# Mutating a minibinder against CheW

The target is the CheW protein from Leptonema illini.

Target sequence: MNEIQTNLENSEDRQFLVFSAGQETFGIDLLHVREILEPRNMSAVPLTPQFVRGILNLRGEVIPVIDLSQRFWNRPPDSRRRPVIIIIEEQSESGPVALGLYVEGVNEVLTIHPSKIEAAPSFGASVRTDFIEGLAPTIEGHFLIILKLASVLDLNELSEWMVKETENASA

Starting minibinder sequence: MKKYRYHVFSIKTQEFSEITEEELKKLIEERKKIAEKPEEYSISLIEHKNTPDLYHFNTKAEGFNETLFLKREEIQ

In silico complex, binder last:
């Protein structure tokens, strides 16, 4: 293993994983990212919301996968794109939760100074404004939509659903 | 003695692969050869702060911009 080079500078800059869904580009904090996986078969789970694509088993861990195109627009992702699954970890009321995001491609890692992150718009957003943590300008007047993952994933509802399914299985 | 494999995702190609530790060393050396001048390029292998075994490997040089995600897995 070659030497691991880390940024020794205590920078205020934030790093984002930039990915695509629909006609938009989105960012999530790289600190939440655990792994990037190729698409794989998933088990459907009854009684989950339509935006839950299924569950996968990753080295013994059961991980629900959220289809962002379904979550944002109630439509399937563009079948002409090569999908990617981004495994993330977020905090919920019940502790840390691992989930997968099914997206239409991963574009780059982008470093942004917090002073360049703008508040969510009051109107005209392509997704619900409660899903937006902020906007960062990119090239040619476009914006990166930084996601508020807790809202997008409905983490507390999903955590409660997972507990309910465990109780039903043992009954 | 522990041995590792690396699950690689390339942003540039959108392709997934697996490589050995020796192959990773060769890859790093190959990317070092792409840079012409230190002030016009960067190359880094960064371990993710909150996610052990996850790295991203950046190579930026004139005409070449690549980011690889590497997930290290111990071989049983």
């Amino acid at each position: 293993m070659n030497e691991i080079q880390t940024n020794l500078e205590n920078s205020e800059d934030r790093q984002f994983l930039v990915f695509s869904a629909g006609q938009e580009t989105f960012g999530i904090d790289l600190l939440h990212v655990r792994e990037i996986l190729e698409p794989r078969n998933m088990s459907a789970v009854p009684l989950t919301p339509q935006f839950v694509r299924g569950i996968l088993n990753l080295r013994g861990e059961v991980i629900p996968v959220i289809d962002l195109s379904q979550r944002f627009w109630n439509r399937p992702p563009d079948s002409r794109r090569r999908p990617v699954i981004i495994i993330i970890e977020e905090q919920s009321e019940s502790g840390p939760v691992a989930l997968g995001l099914y997206v239409e491609g991963v574009n780059e890692v982008l470093t942004i100074h917090p002073s360049k992150i703008e508040a969510a718009p009051s109107f005209g957003a392509s997704v619900r404004t409660d899903f937006i943590e902020g906007l960062a300008p990119t090239i040619e007047g476009h914006f990166l939509i930084i996601l508020k993952l807790a809202s997008v994933l409905d983490l507390n509802e999903l955590s409660e659903w997972m507990v309910k399914e465990t109780e039903n299985a043992s009954a | 003695m522990k041995k590792y494999r690396y699950h690689v995702f390339s942003i540039k190609t959108q392709e997934f692969s697996e490589i050995t530790e020796e192959e990773l060393k060769k890859l790093i050396e190959e990317r070092k050869k792409i840079a012409e001048k230190p002030e016009e390029y960067s190359i880094s292998l960064i371990e993710h702060k909150n996610t052990p075994d996850l790295y991203h490997f950046n190579t930026k040089a004139e005409g070449f911009n690549e980011t690889l995600f590497l997930k290290r897995e111990e071989i049983q």

All structures and outcomes here are computed predictions, not laboratory measurements.

## The binder's strands and their partners

Problem. Binder F9 rests against the target's I36, V84 and V106, while binder I28 has no steady partner. What does F9->M + I28->A do?

Solution. The mutant is predicted to bind much more weakly than the starting design, which stays. No reliable pose emerges. Flexible methionine may fill this hydrophobic patch less well than a ring, though I28->A could also disturb the binder's helix.

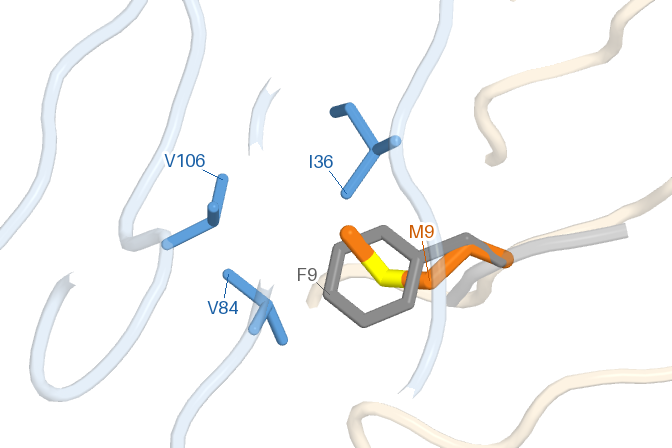
F9->M beside the target's I36, V84 and V106, with the old side chain gray, the new one orange and target residues blue. Here and below, any dashes link polar atoms that lie close in one sampled model; the discussion ignores those that don't recur across predictions.

Problem. Binder S44 makes no lasting contact, and Y55 leans on the target's I4. How does S44->K + Y55->I fare?

Solution. This mutant is predicted to bind much more tightly and becomes the best design so far. I55 keeps the contact with target I4, and K44 grazes target I4 and T6. Elsewhere, binder I46 meets target L30 and L31, and binder N50 hydrogen-bonds to target E89, while some older contacts lapse. The gain may come from this resettling, with neither mutation isolated.

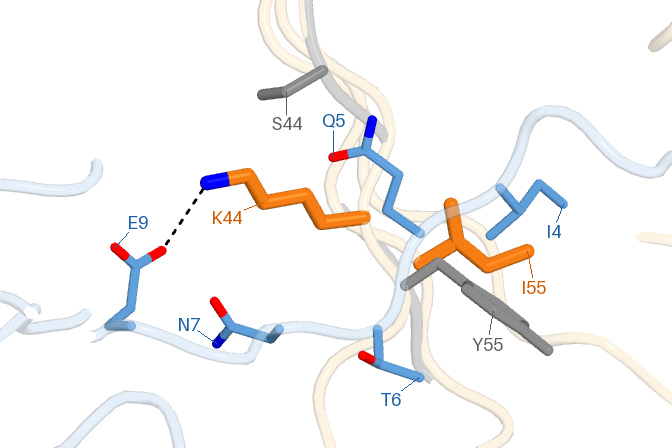
S44->K + Y55->I near target I4, Q5 and T6, with the old binder laid onto the new pose.

Problem. Binder T51 brushes target R34, L54 lies against target V33 and R34, and N58 has no steady partner. What follows from T51->N + L54->F + N58->E?

Solution. The result is predicted to bind more tightly, so all three are carried forward. F54 extends the contact to target E35 and I36, while N51 and E58 add no partners. The broader ring is a plausible, though unproven, cause.

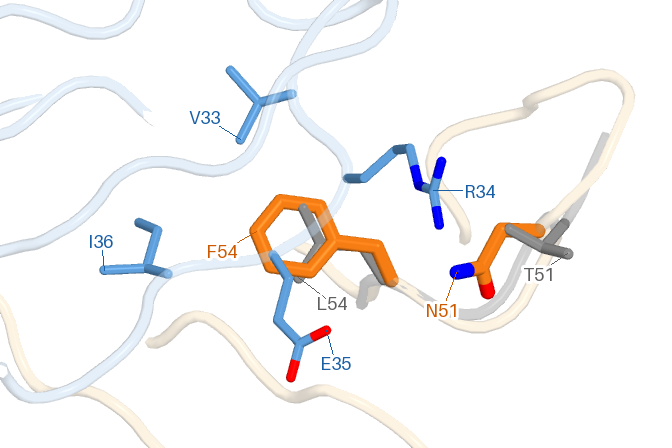
L54->F + T51->N along the target's V33, R34, E35 and I36.

Problem. Binder F9 covers its hydrophobic patch, L45 and I55 touch target I4, and E73 skims target R59. L45 also makes backbone hydrogen bonds with target Q5 and N7. What about F9->L + L45->T + I55->R + E73->S?

Solution. Predicted binding is much weaker, and the best design so far stands. L9 keeps only target I36, T45 merely grazes target E3, and R55 and S73 find no partner. Losing hydrophobic contact in two places probably contributes.

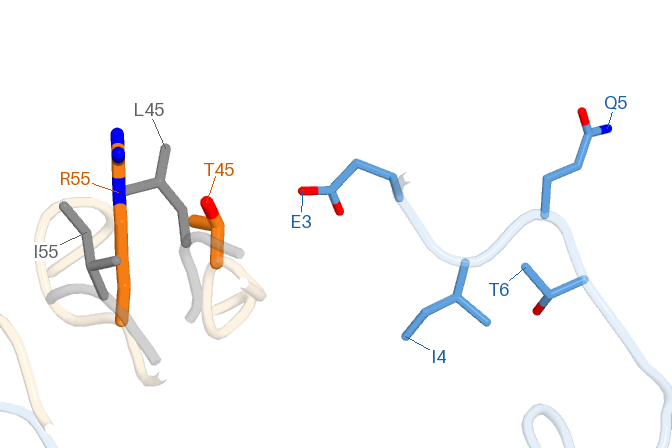
L45->T + I55->R near the target's E3, I4, Q5 and T6.

Problem. Binder F69 contacts the target's L17, L30, I36 and V109, while K49 has no regular partner. With F9 and L45 placed as before, what does F9->I + L45->V + K49->R + F69->R bring?

Solution. The mutant is predicted to bind much more weakly and is set aside. It has no dependable pose. Removing two rings and offering a charge to a hydrophobic surface are both likely liabilities.

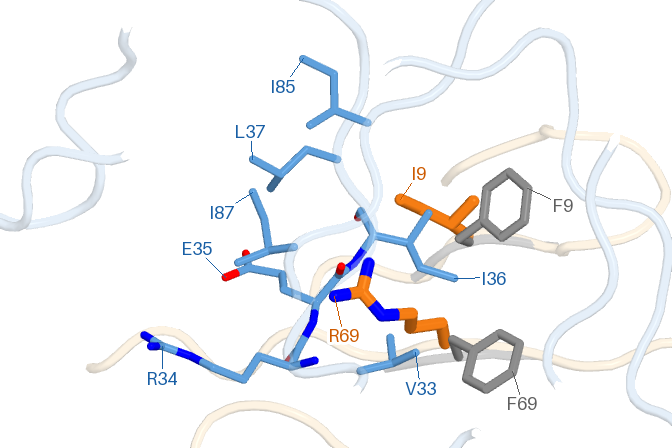
F69->R + F9->I near target V33, I36, I85 and I87, with the mutant laid onto the earlier pose.

Problem. Binder L24 lightly touches target M1, and F9 sits on target I36, V84 and V106. Where does F9->D + L24->R lead?

Solution. It gives much weaker predicted binding and no trustworthy pose, so neither mutation is kept. Aspartate is short and charged, and burying it among hydrophobic side chains would probably be costly.

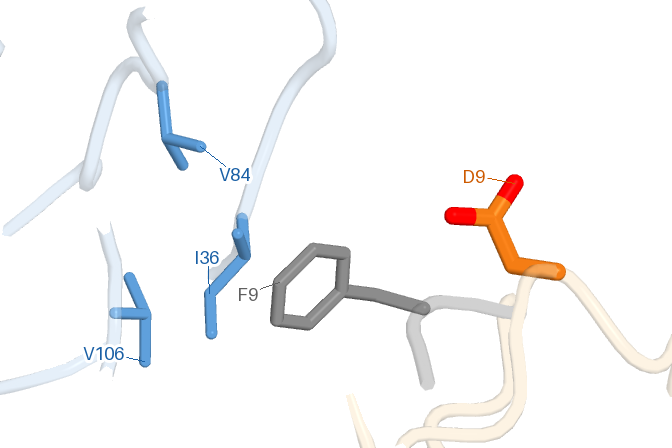
F9->D by target I36, V84 and V106, with the mutant laid onto the earlier pose.

Problem. Binder H7 and F57 lack steady target contacts, whereas F69 reaches target L17, L30, I36 and V109. How does H7->K + F57->L + F69->L compare?

Solution. It is predicted to bind more weakly than the best design so far, which remains. The pose shifts, L69 holds only target V109, and binder K32 loses a salt bridge with target E3. Leucine covers less surface, but the other two mutations could be responsible, perhaps through the binder's fold.

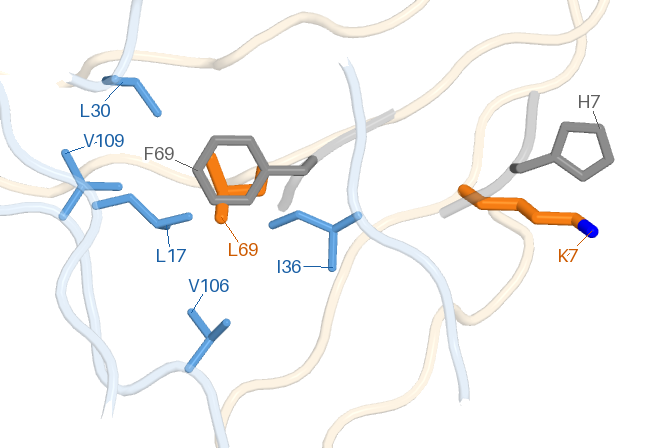
F69->L + H7->K with the target's L17, L30, I36, V106 and V109.

## The target's N-terminus and the strand around I36

Problem. Binder L45 touches target I4 and pairs its backbone with target Q5 and N7. Binder E47 brushes target N7, L8 and L31. What is the effect of L45->F + E47->L?

Solution. The pair is predicted to bind more weakly and is dropped. F45 only skims target I4 and loses the backbone bonds, L47 has no partner, and binder I55 leaves target I4. The bulkier ring may disrupt the pairing of the chains.

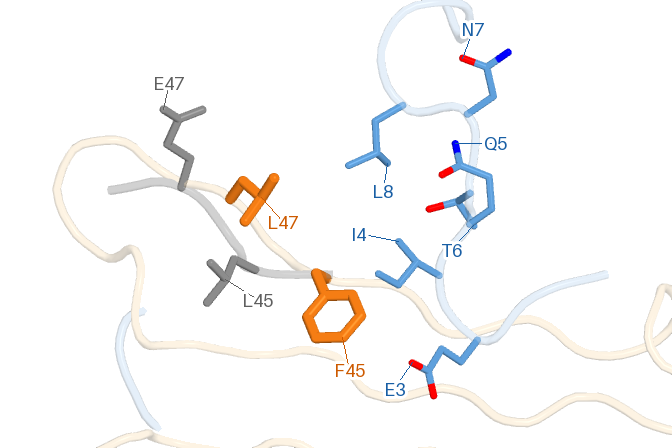
L45->F + E47->L beside the target's E3 through L8.

Problem. Binder E29 lies near the like charge of target E3, I43 touches target I4 and bonds to the backbone of target Q5, and F54 spans target V33 through I36. What comes of E29->K + I43->V + F54->I?

Solution. Binding is predicted to weaken, leaving the best design so far unchanged. K29 forms no salt bridge, V43 just grazes target I4, and I54 retains only target R34. Reduced packing seems to outweigh any relief from repulsion.

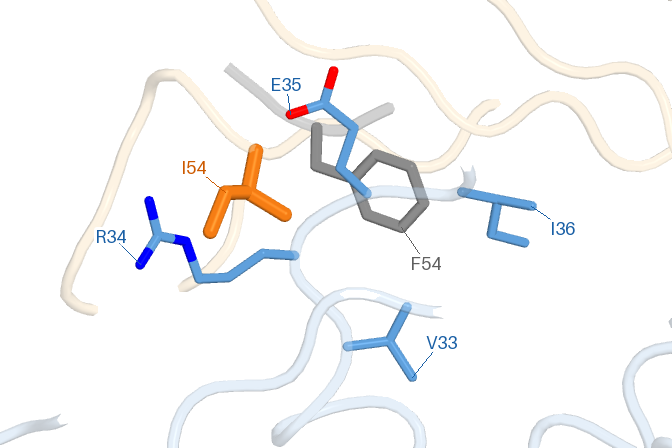
F54->I against target V33, R34, E35 and I36.

Problem. Binder F16 lies across target I36, L37 and E38, sharing target I36 with binder F9, and E73 brushes target R59. What happens with F9->V + F16->L + E73->D?

Solution. The mutant is predicted to bind much more weakly, has no convincing pose, and is discarded. Both ring replacements are still hydrophobic, which suggests that size and shape also matter here.

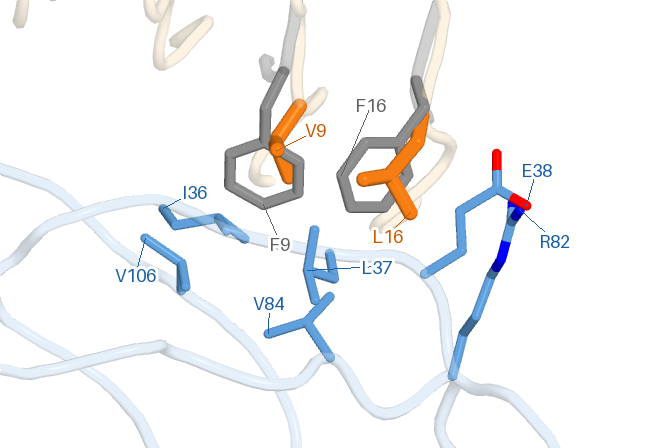
F16->L + F9->V near the target's I36, L37, E38, V84 and V106.

Problem. Binder K44 touches target Q5, N50 hydrogen-bonds to target E89, and K71 rests on target E35 near the like charge of target R59. How does K44->H + N50->H + K71->E turn out?

Solution. Much weaker binding is predicted, and nothing is carried forward. H50 keeps the hydrogen bond. E71 forms a salt bridge with target R59 but now faces the like charge of target E35. The pose shifts, H44 only brushes target E3, and N-terminal contacts disappear. Reversing the charge apparently trades one repulsion for another, though its own effect is not isolated.

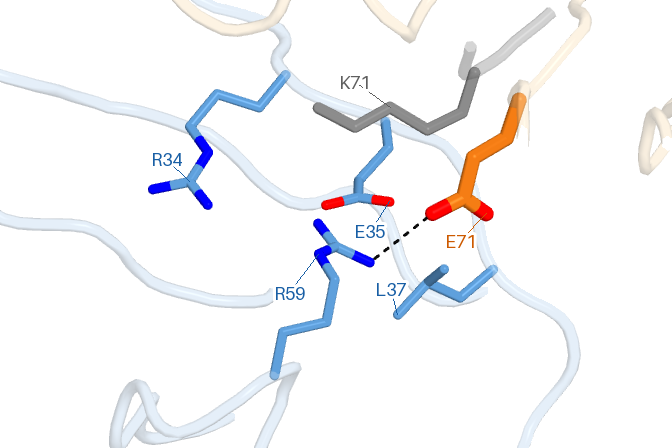
K71->E among the target's R34, E35, L37 and R59.

Problem. Binder F16 covers target I36, L37 and E38, and E29 sits near target E3. What does F16->Q + E29->D change?

Solution. This mutant is predicted to bind more weakly, so it is left behind. Q16 hydrogen-bonds to target R40 and the backbone of target I36 and E38, but stops packing against I36. D29 has no partner, and in the shifted pose binder F9 loses target V106. The polar bonds seem a poor exchange for the ring.

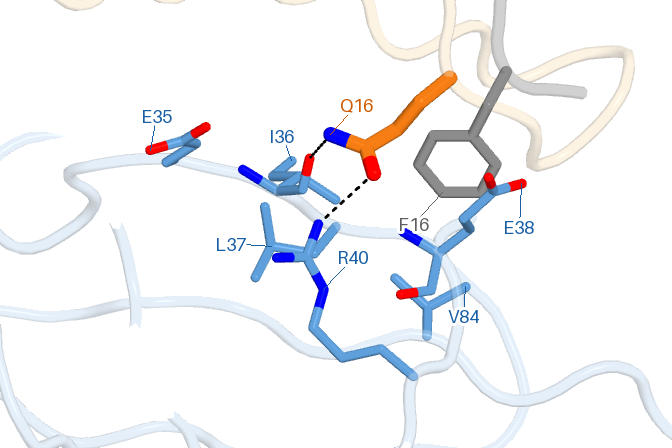
F16->Q beside target I36, L37, E38 and R40.

## The binder's 48–51 loop and the neighboring sheet

Problem. Binder H48 hydrogen-bonds to the backbone of target L31 and V33, and N50 to target E89. T59 has no steady partner, and F69 meets target L17, L30, I36 and V109. What results from H48->N + N50->K + T59->V + F69->L?

Solution. The mutant is predicted to bind more tightly and becomes the best design so far. The pose shifts: N48 bonds to the backbone of target L30 and V33, and binder N51 to that of target L31 and V33. K50 leans on target L31, L69 touches target I36, and V59 has no partner. F69->L earlier accompanied a loss, so its value may depend on context, and the loop's new bonds are a likelier explanation.

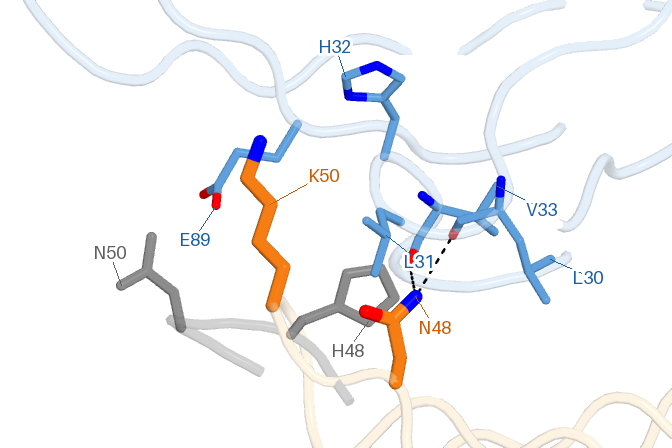
H48->N + N50->K near target L30 through V33 and E89, with the old binder laid onto the new pose.

Problem. Binder H7 now skims target E35 and R59, F9 rests on target I36 and V106, and I28 touches target I4. What of H7->D + F9->Q + I28->V?

Solution. Predicted binding becomes much weaker, and the mutant is not kept. D7 has no partner, V28 meets target M1, and Q9 only brushes the hydrophobic patch. Losing the ring is again a likely cause.

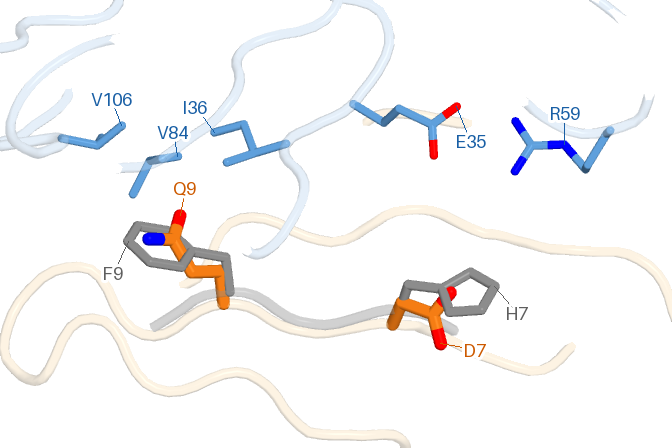
F9->Q + H7->D with target E35, I36, R59, V84 and V106.

Problem. Binder N48 bonds to the backbone of target L30 and V33, K50 touches target L31, and F54 covers target L30 and V33 through I36. How does N48->H + K50->V + F54->L do?

Solution. It is predicted to bind about as tightly, and the best design so far is retained. H48 hydrogen-bonds to target E89, V50 meets target E89 and P96, and L54 keeps target L30, V33 and R34. These contacts, with new ones at target M1, may offset the loop's lost backbone bonds and the ring's reach.

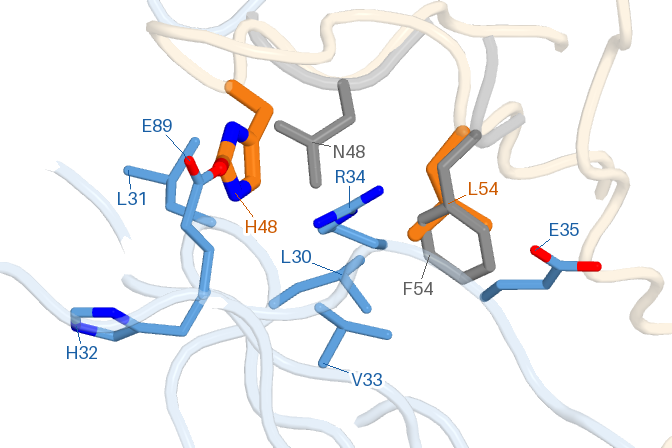
F54->L + N48->H beside target L30 through E35 and E89.

Problem. Binder I11 lies against target N107 and E108, I28 against target I4, K50 against target L31, and L69 against target I36. What does I11->L + I28->V + K50->Q + L69->Q yield?

Solution. The mutant is predicted to bind much more weakly and is passed over. L11 trades target N107 for V106, Q50 makes only glancing contacts, and V28 and Q69 keep their partners. Polar Q69 may suit target I36 poorly, but the contacts do not explain so large a loss.

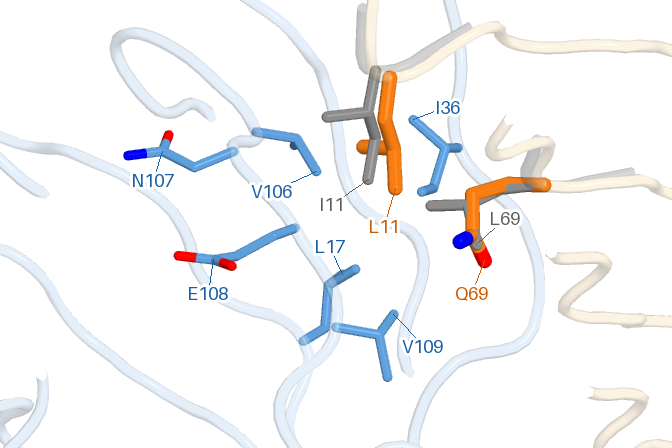
I11->L + L69->Q near target I36, V106, N107 and E108.

Problem. Binder N51 bonds to the backbone of target L31 and V33, K50 touches target L31, T67 grazes target V109, and L69 meets target I36. What follows K50->S + N51->L + T67->V + L69->G?

Solution. Binding is predicted to be much weaker, so the best design so far holds. V67 settles against target V109, but S50, L51 and G69 have no steady partners. Leucine's side chain cannot hydrogen-bond, and glycine offers no packing and may loosen the strand.

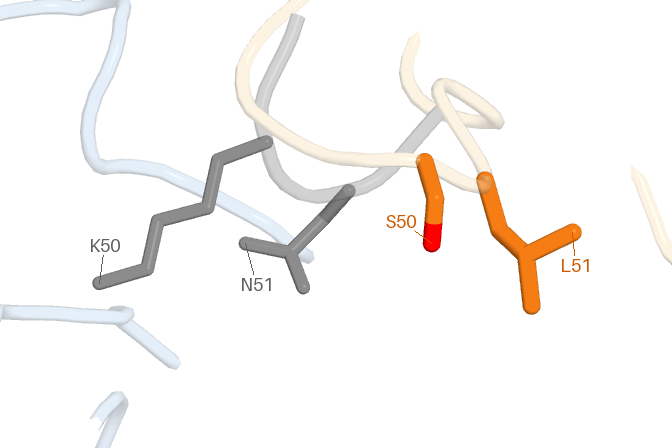
N51->L + K50->S, with the old binder laid onto the new pose and no target residue close enough to draw.

Problem. Binder F16 covers target I36, L37 and E38, L45 touches target M1, and F54 spans target L30 and V33 through I36. How does F16->D + L45->Y + F54->Y fare?

Solution. It is predicted to bind much more weakly and is not adopted. The pose shifts, and D16 gains a salt bridge with target R40 but sits near the like charge of target E38. Y45 has no partner, and Y54 keeps only target L30 and V33. Both D16 and Y54 leave target I36, which probably contributes.

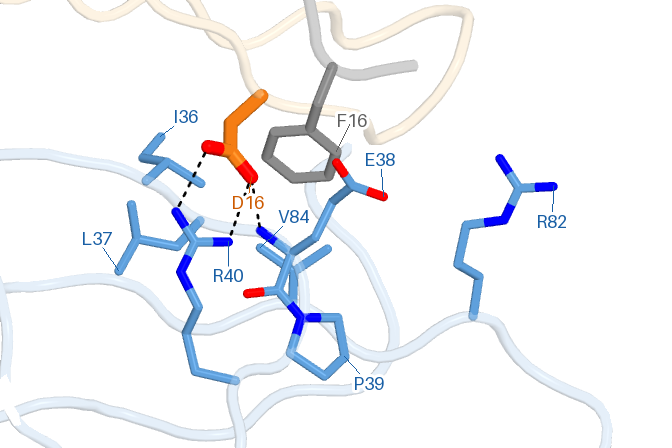
F16->D near the target's I36, L37, E38 and R40.

## The whole interface

The best design overall carries S44->K + H48->N + N50->K + T51->N + L54->F + Y55->I + N58->E + T59->V + F69->L. It is predicted to bind much more tightly than the starting design, with a confidently modelled interface.

Final sequence: MKKYRYHVFSIKTQEFSEITEEELKKLIEERKKIAEKPEEYSIKLIENKKNPDFIHFEVKAEGFNETLLLKREEIQ

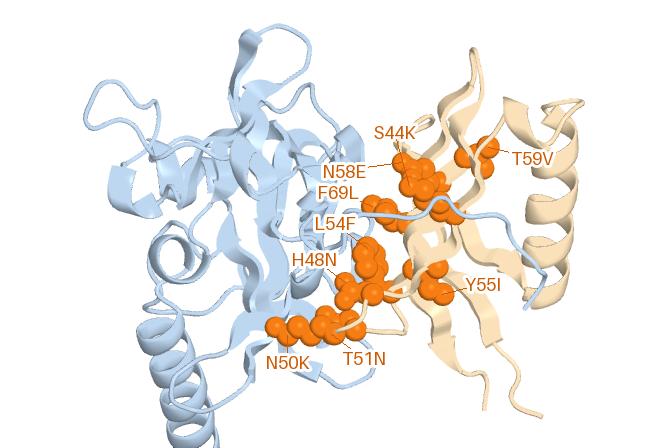
The final complex, with the target pale blue, the binder pale orange and side chains that differ from the start as orange spheres.

The predictions favor hydrophobic cover around target I36, supplied by binder F9, F16, F54 and L69. Every mutant lacking F9 fares far worse, and every one lacking F16 fares worse or far worse, though always with other mutations present. Position 54 suits phenylalanine, with leucine tolerated in one combination. Position 69 takes phenylalanine or leucine, depending on context.

At the edge, they favor binder N48 and N51 hydrogen-bonding to the backbone of target L30, L31 and V33, although a loop with H48 reaching target E89 can be comparable. Aliphatic binder I28, I43 and L45 meet the target's N-terminus, and binder K44 forms a salt bridge with target E9.

The predictions disfavor smaller or polar replacements at binder positions 9 and 16, aromatic rings at 45, and arginine, glutamine or glycine at 69. They also caution against adding a salt bridge that places the new charge beside a like one or sacrifices packing around target I36.